Substitutions in an antibody Fv directed at a BON domain-containing protein

A tryptophan in a helix marks this site on the target, a BON domain-containing protein from the Terrabacteria group. Two arginines follow it, and a loop and strand lie nearby. All structures and outcomes here come from computation, and none is measured experimentally.

Target: MKHYEIIIKGHIDWRRADWFAGLEITQLPDGKSLLSGEVADQAALHGILNRVRDMGLPLLSVKQKE

Starting Fv: VH: EVQLVESGGGLVQPGGSLRLSCAASGFTDDFYPMHWVRQAPGKGLEWVASIIPKYGRTYYADSVKGRFTISADTSKNTAYLQMNSLRAEDTAVYYCAREGGPYSSSGYFAYWGQGTLVTVSS VL: DIQMTQSPSSLSASVGDRVTITCRASQSIGDKLAWYQQKPGKAPKLLIYSATTLQSGVPSRFSGSRSGTDFTLTISSLQPEDFATYYCQQDYGTKGPNITFGQGTKVEIK

In silico complex, binder last:
């Protein structure tokens, strides 16, 4: 598993972790949200990114952290 | 029929421990956060702790952080509150609460148990 | 933390009266506010959520409103069964729950 930080445009309630495979959701200034946590593999990562796309949420960045 | 049932309250000395249980039944959705909310005698309501059972993600009020631990057993539809290092000011009725469904009162306590009394006294 | 200042602490009113209870948030919370009714010895009951939305099964004489950080619960015509204590609750959390309640308003029927 690797730690990821994904930034999207829009504020999403922390309860919506179920939409993003249980990633922690933190509302940031300027109307952004941070999705952060452990992601099992590349297939899981792309699943999360597909969910962001399917919901029409603008993707701003994706960063792998160790 | 949806139902929340608390148990495990009682009389305990300061510095002691108790474990509360909240058995949930009748819910068709298994994701919504479970909460503990307490009410000291003659006082208002105070949020204590929350858990997202599916992911085991936990949250605590500052007044209990480091002393209380919330957990869940999803196979039993039960949440727990382990209370350690109890103080007199922890004396309260402890309610288990759950948020409403995905398209209604999500984010607010639509379901409450009847409460279990914890008394911390010498 | 966000403080909820509820007023009045108590009130007495007659059956049929219009009753107004207010909560003020110490900062902007949007519409993230609920109202609860609690009778002695019972668990709280959700009345209003999202500031203005009536919970299913709650009589239409209850309503909620918002003006900035001021929130109001109104009972348009007080009934004998409305004797209770009322609490507001906010959950304006940016990372997990940030839940606080007002101190309560006791409504007594004359």
């Amino acid at each position: 598993m690797k730690h990821y930080e994904i930034i999207i445009k829009g504020h999403i309630d922390w309860r919506r972790a179920d939409w993003f495979a249980g990633l922690e959701i933190t509302q940031l200034p300027d109307g952004k949200s941070l999705l952060s946590g452990e992601v099992a593999d590349q297939a899981a990562l792309h699943g999360i990114l597909n969910r962001v796309r399917d919901m029409g949420l603008p993707l701003l960045s994706v960063k792998q952290k160790e | 029929e949806v139902q929340l049932v608390e148990s495990g309250g009682g009389l305990v000395q300061p510095g002691g421990s108790l474990r509360l249980s909240c058995a949930a039944s009748g819910f068709t959705d298994d994701f919504y956060p479970m909460h503990w909310v307490r009410q000291a005698p003659g006082k208002g309501l105070e949020w204590v702790a929350s858990i997202i059972p599916k992911y085991g993600r936990t949250y605590y009020a500052d007044s209990v952080k480091g002393r209380f631990t919330i957990s869940a057993d999803t196979s039993k539809n039960t949440a727990y509150l382990q209370m350690n290092s109890l103080r007199a000011e922890d004396t309260a009725v402890y309610y288990c609460a759950r948020e409403g469904g995905p398209y209604s009162s999500s984010g607010y306590f639509a379901y409450w148990g009847q409460g279990t009394l914890v008394t911390v006294s010498s | 933390d966000i403080q909820m200042t509820q007023s009045p602490s108590s009130l007495s009113a007659s059956v049929g009266d219009r009753v107004t209870i207010t909560c003020r948030a110490s900062q902007s919370i949007g519409d993230k506010l609920a109202w609860y009714q609690q009778k002695p010895g019972k668990a709280p009951k959700l009345l209003i959520y999202s500031a203005t939305t009536l919970q299913s099964g709650v009589p239409s004489r209850f309503s909620g409103s918002r003006s900035g950080t001021d929130f109001t619960l109104t009972i348009s015509s007080l009934q004998p069964e409305d004797f209770a204590t009322y609490y507001c609750q906010q959950d304006y959390g940016t990372k997990g729950p940030n839940i606080t309640f007002g101190q309560g308003t006791k409504v007594e029927i004359k």

Numbering is sequential along each chain. Binder residues carry VH or VL, and all others belong to the target. Each round modifies the best design so far, called the parent.

Round 1. We begin with VH Phe31 to Met and VL Thr94 to Gly. The phenylalanine rests against Asp18, while the threonine touches Gln27 and pairs with it backbone to backbone. The change is predicted to hurt binding. No reliable pose emerges, so the two effects cannot be separated, though glycine may make CDR-L3 too flexible.

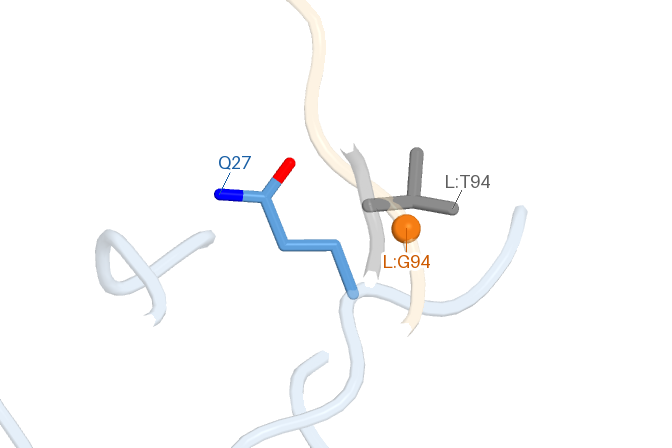
VL Thr94 to Gly beside target Gln27, with the old side chain gray, the new residue orange and the target blue. Each close-up shows one of several predicted models, with close polar atoms joined by dashes; the text goes by what most predictions agree on, which may be fewer bonds.

Round 2. VH Phe31 goes to Leu, VH Tyr32 to Phe and VH Tyr59 to Ile. The originals lie against Asp18, graze Arg16 and pack against Trp14, respectively. Introducing these substitutions sharply decreases predicted affinity. The Fv cannot be placed with confidence. Lost aromatic surface may contribute, but no single position can be blamed.

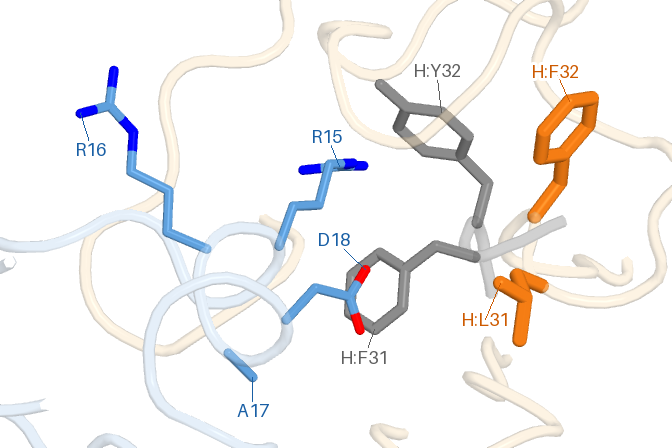
VH Phe31 to Leu and VH Tyr32 to Phe, with target Arg15 through Asp18.

Round 3. VH Ile52, in CDR-H2 against Trp14, goes to Leu. The predicted consequence for complex formation is a gain, and this becomes the parent. Leucine reaches Arg15 and Ala17 as well as Trp14. The backbones of VH Lys54 and VH Tyr55 now hydrogen-bond to Asp18, although VH Tyr55 leaves Ala17. Branching one carbon farther out probably fits the helix surface better.

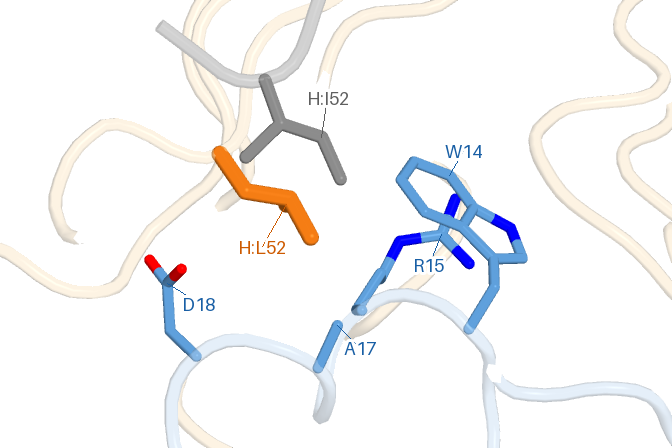
VH Ile52 to Leu, with target Trp14, Arg15, Ala17 and Asp18.

Round 4. VH Tyr103 goes to Phe, VH Ser106 to Ala and VL Gly96 to Ile. The tyrosine contacts Arg16, the serine contacts Arg15, and the glycine backbone hydrogen-bonds to Trp14. Engineered into the parent, the set greatly loosens modelled binding. There is no dependable pose to inspect. Removing hydroxyls beside the arginines or constraining CDR-L3 could each be responsible.

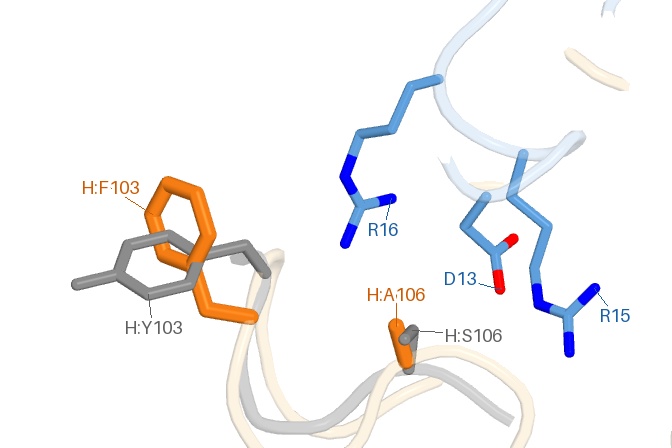
VH Tyr103 to Phe and VH Ser106 to Ala, with target Asp13, Arg15 and Arg16.

Round 5. VH Ser106, against Arg15, goes to Glu, and VL Gly96, bonded to Trp14, goes to Tyr. Predicted binding shows a gain over the parent, and both substitutions carry forward. Glutamate keeps the Arg15 contact and adds a salt bridge to Arg16, while tyrosine only brushes Trp14 and Glu24. VL Thr94 switches its backbone hydrogen bond from Gln27 to Trp14. Charge pairing is the likelier benefit, though it is not isolated here.

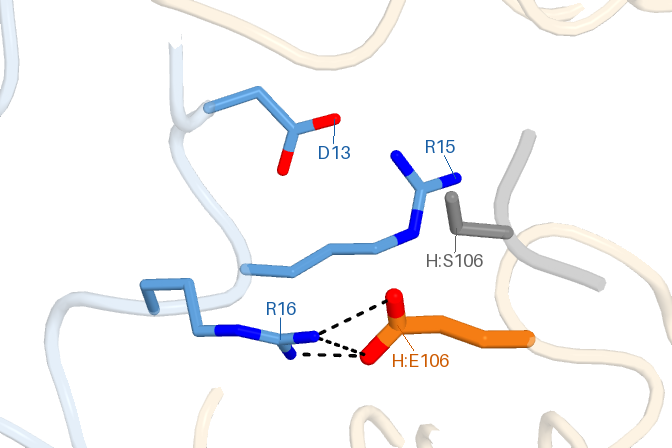
VH Ser106 to Glu, with target Asp13, Arg15 and Arg16.

Round 6. VH Arg57 goes to Asn and VH Glu106 back to Ser. The arginine hydrogen-bonds to the Gly22 backbone and lies along Glu24, and the glutamate engages Arg15 and Arg16. Carrying both, the modelled complex appears much less stable than the parent. The pose shifts, leaving asparagine skimming Asp18 and Trp19, and serine skimming Arg16. Without the salt bridge, the Fv may lack an anchor.

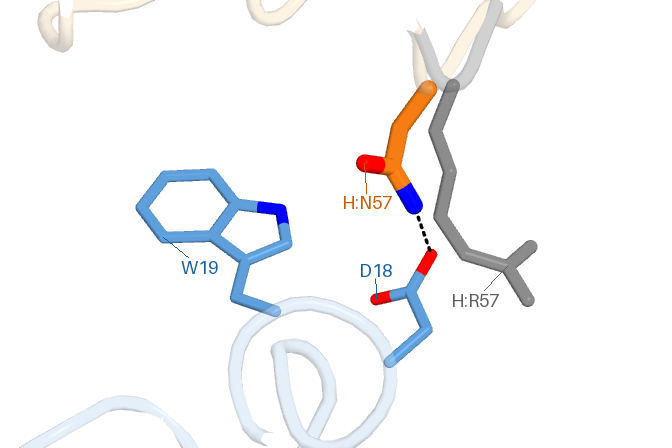
VH Arg57 to Asn near target Asp18 and Trp19, with the old binder superimposed on the new pose.

Round 7. Next come VH Arg57 to Asn, VH Ser105 to Arg and VH Glu106 to Ser. The parent's VH Arg57 meets Gly22 and Glu24, VH Glu106 meets both arginines, and VH Ser105 has no lasting contact. The combination is predicted to hurt binding badly. Asparagine hydrogen-bonds to the Gly22 backbone and Glu24, but the new arginine finds no steady partner and serine only grazes Arg15. The missing salt bridge is again a suspect.

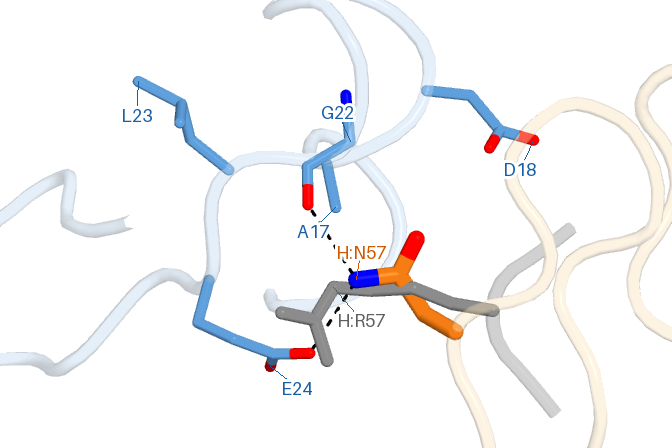
VH Arg57 to Asn, with target Ala17, Asp18, Gly22, Leu23 and Glu24.

Round 8. VH Arg57, against Gly22 and Glu24, goes to Asn alone. Introducing it decreases predicted affinity. Asparagine keeps the Gly22 hydrogen bond and, like VH Tyr59, gains one to Glu24. However, VH Leu52 leaves Ala17 and the CDR-H2 backbone releases Asp18, perhaps a poor trade in this parent. The milder loss than in round 6 suggests that VH Glu106 helps.

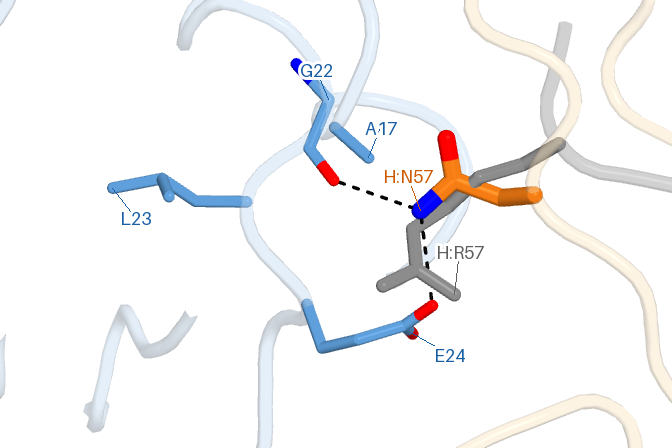
VH Arg57 to Asn, with target Ala17, Gly22, Leu23 and Glu24.

Round 9. VL Pro97, which sits against Trp14, goes to Thr. The computed consequence for complex formation is a large loss, with no trustworthy pose. Proline probably both shapes CDR-L3 and offers the indole a nonpolar surface, roles that threonine would fill poorly.

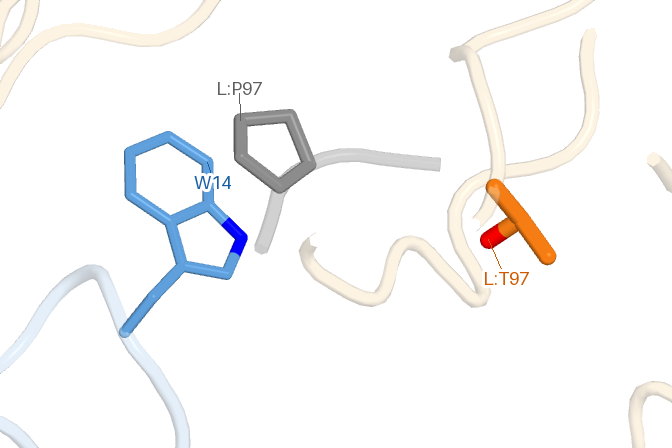
VL Pro97 to Thr beside target Trp14, with the variant superimposed on the parent's pose.

Round 10. VH Tyr59 goes to Phe, VH Gly107 to Ala and VL Thr94 to Pro. The tyrosine contacts Trp14 and the glycine grazes Arg15, while the threonine touches Gln27 and pairs with the Trp14 backbone. Engineered into the parent, these greatly weaken predicted binding. The placement is too uncertain to explain why, though alanine and proline both restrict loop conformation.

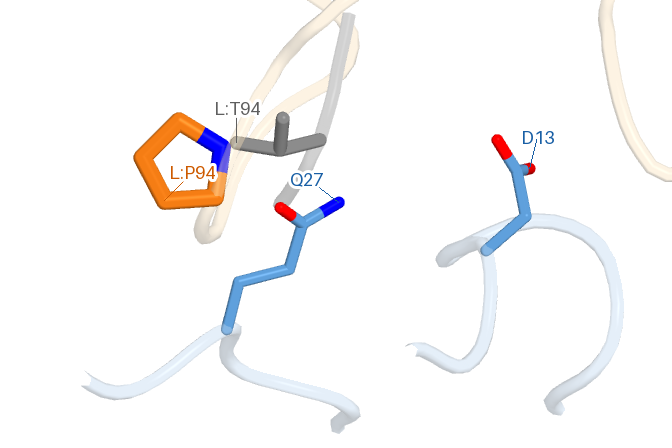
VL Thr94 to Pro, with target Asp13 and Gln27.

Round 11. VH Arg57 goes to Asn, VH Ser105 to Arg and VL Tyr96 back to Gly. The old arginine engages Gly22 and Glu24, the serine has no steady partner, and the tyrosine brushes Trp14 and Glu24. Predicted binding shows a large gain over the parent, and all three carry forward. Asparagine makes its round 8 contacts, and CDR-H2 again gives up its Asp18 hydrogen bonds. VH Tyr59 now packs against and bonds to Glu24, and VH Tyr103 meets Arg16. Since asparagine alone is unfavorable, the gain presumably needs one or both of the other substitutions. Contacts do not settle which, as VH Arg105 holds nothing steadily and VL Gly96 only skims Trp14 and Ile25.

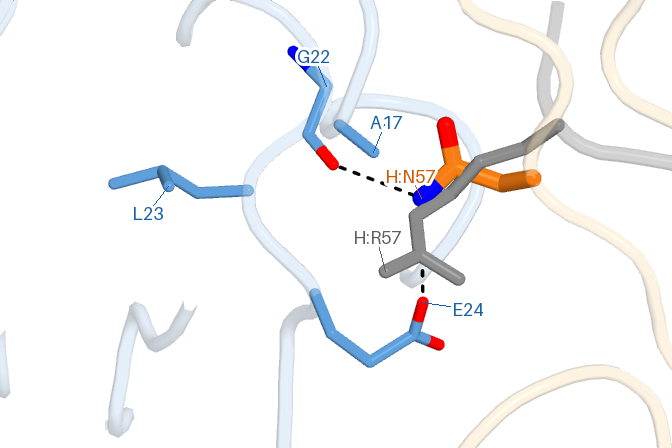
VH Arg57 to Asn, with target Ala17, Gly22, Leu23 and Glu24.

Round 12. VH Leu52, against Trp14 and Arg15, returns to Ile, and VL Gly96, skimming Trp14 and Ile25, goes to Ser. Carrying this pair, the modelled complex appears far less stable than the parent. Isoleucine reaches only Trp14, serine makes little contact, and VH Lys54 leaves Asp18. This agrees with round 3, although serine may share the cost.

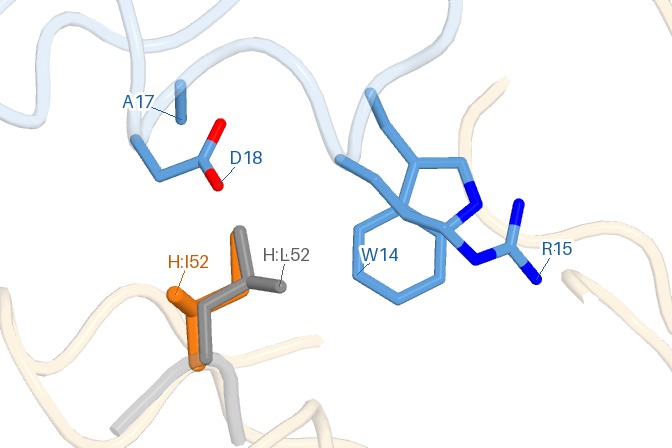
VH Leu52 to Ile, with target Trp14, Arg15, Ala17 and Asp18.

Round 13. Consider VH Leu52 to Glu, which replaces the side chain covering Trp14 and Arg15. It is predicted to hurt binding severely. Glutamate hardly meets Trp14, and VH Asn57 and VH Tyr59 lose their hydrogen bonds to Glu24. Despite the nearby Arg15, this spot seems to need nonpolar packing rather than charge.

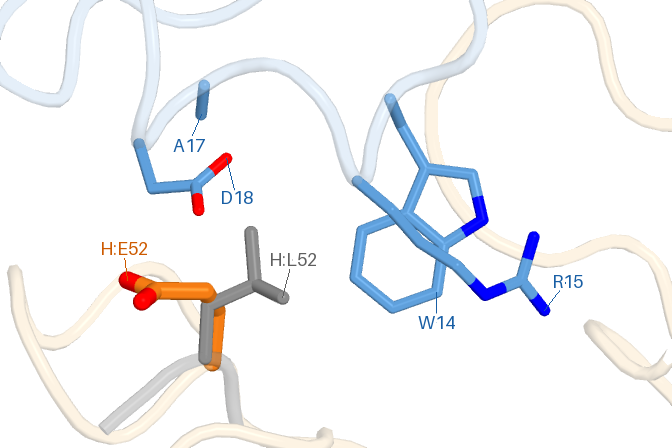
VH Leu52 to Glu, with target Trp14, Arg15, Ala17 and Asp18.

Round 14. VH Phe31 goes to Asp, VH Tyr59 to Arg and VH Glu106 to Ile. The phenylalanine now only grazes Asp18, and the tyrosine engages Trp14 and Glu24. The glutamate touches Arg15 and bridges to Arg16, close to the like-charged Asp13. Introducing the three sharply decreases computed affinity. In a shifted pose, arginine keeps Trp14, forms a salt bridge with Glu24 and bonds to the Ile25 backbone. Aspartate has no stable contact and isoleucine just brushes Arg15. The new bonds apparently cannot offset losing the Arg16 bridge and other contacts.

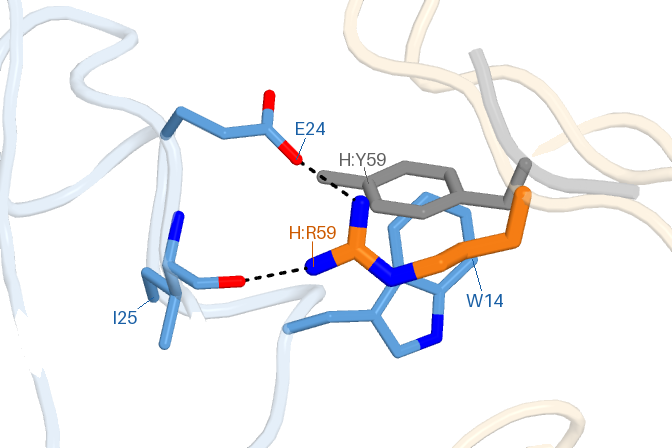
VH Tyr59 to Arg near target Trp14, Glu24 and Ile25, with the old binder superimposed on the new pose.

Round 15. VL Asp91, salt-bridged to Arg15, goes to Arg, and VL Pro97, against Trp14, goes to Val. The predicted consequence for complex formation is a large loss. Arginine pairs with Asp13 but sits close to Arg15, while valine still contacts Trp14. Charge repulsion is a plausible cause, and losing proline's rigidity may add to it.

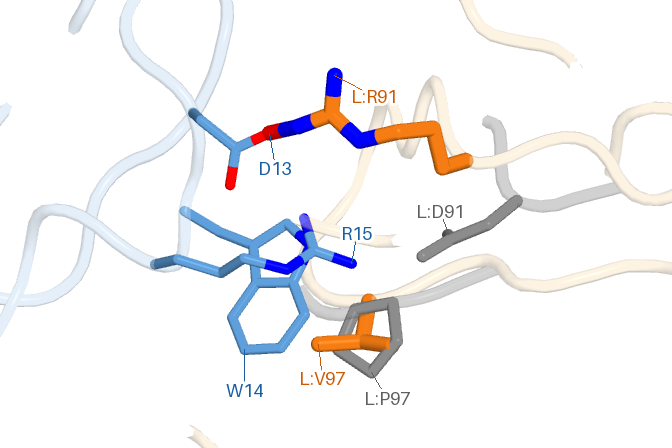
VL Asp91 to Arg and VL Pro97 to Val, with target Asp13, Trp14 and Arg15.

Round 16. VH Leu52, against Trp14 and Arg15, goes to Phe, and VH Asn57, bonded to Gly22 and Glu24, goes to Leu. Engineered into the parent, they greatly loosen predicted binding. No convincing pose results. The ring may crowd the helix, and leucine cannot supply asparagine's side-chain hydrogen bonds.

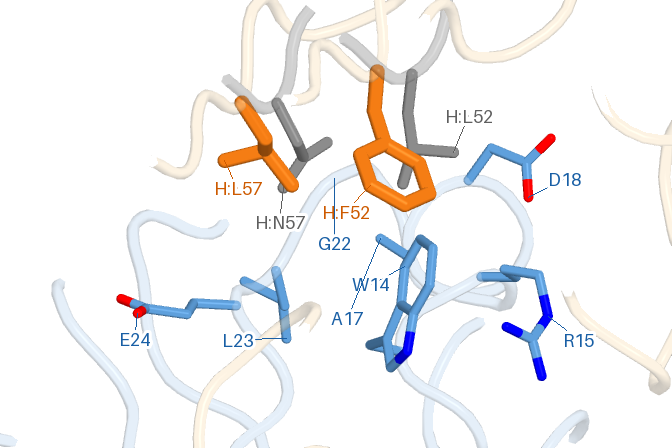
VH Leu52 to Phe and VH Asn57 to Leu, with target Trp14, Arg15, Asp18, Gly22 and Glu24.

Round 17. VH Leu52 goes to Ile, VH Tyr103 to Lys and VL Thr94 to Tyr. The originals contact Trp14 and Arg15, Arg16, and Gln27, respectively. Predicted binding shows a large loss relative to the parent. The new tyrosine preserves the packing and backbone pairing with Gln27, but isoleucine misses Arg15 and lysine holds no steady contact, perhaps repelled by Arg16. The VH substitutions therefore seem the likelier causes.

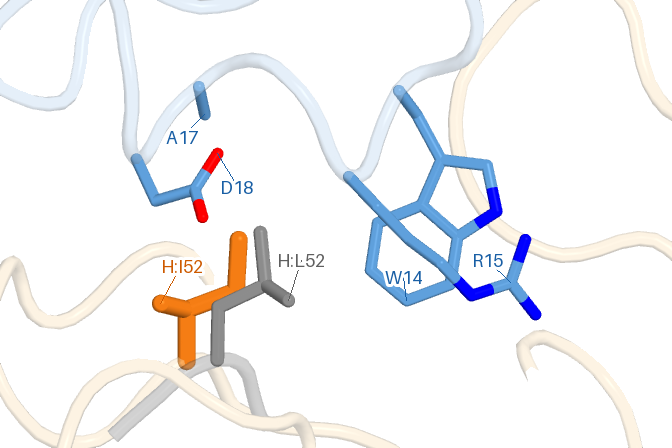
VH Leu52 to Ile, with target Trp14, Arg15, Ala17 and Asp18.

The best design is that of round 11, with a confidently modelled interface and far better predicted binding than the start. It carries VH Ile52 to Leu, VH Arg57 to Asn, VH Ser105 to Arg and VH Ser106 to Glu, with the original VL.

Final Fv: VH: EVQLVESGGGLVQPGGSLRLSCAASGFTDDFYPMHWVRQAPGKGLEWVASILPKYGNTYYADSVKGRFTISADTSKNTAYLQMNSLRAEDTAVYYCAREGGPYSREGYFAYWGQGTLVTVSS VL: DIQMTQSPSSLSASVGDRVTITCRASQSIGDKLAWYQQKPGKAPKLLIYSATTLQSGVPSRFSGSRSGTDFTLTISSLQPEDFATYYCQQDYGTKGPNITFGQGTKVEIK

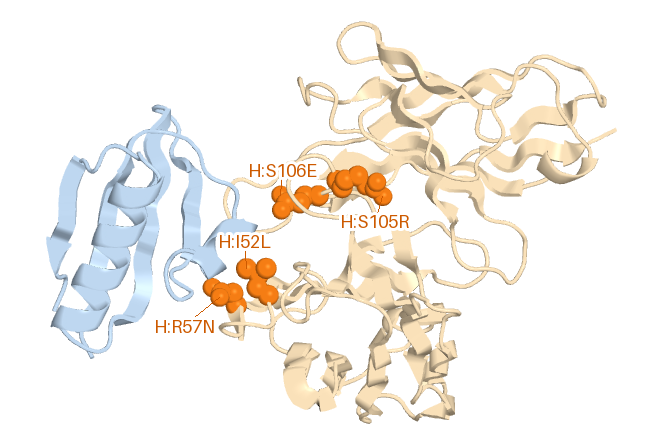
The final complex, with the target pale blue, the binder pale orange and side chains that differ from the start as orange spheres.

The predictions favor enclosing target Trp14 with rings and nonpolar surface from VH Pro33, VH His35, VH Leu52, VH Tyr59 and VL Pro97. Single substitutions give the clearest support to VH Leu52 and VL Pro97. The target's arginines favor acidic partners: VH Glu99 and VL Asp91 for Arg15, and VH Glu106 for Arg16, with VH Tyr103 alongside. Gly22 and Glu24 suit hydrogen-bonding side chains, though VH Asn57 is favored only in combination with VH Arg105 and VL Gly96. VH Lys54 and VH Tyr55 cover Asp18, and the VL Thr94 backbone pairs with Gln27.

The predictions disfavor isoleucine or glutamate in place of VH Leu52, and threonine in place of VL Pro97. On less direct evidence, they also argue against removing the acid at VH Glu106 or placing positive charge beside the target's arginines at VL Asp91 or VH Tyr103.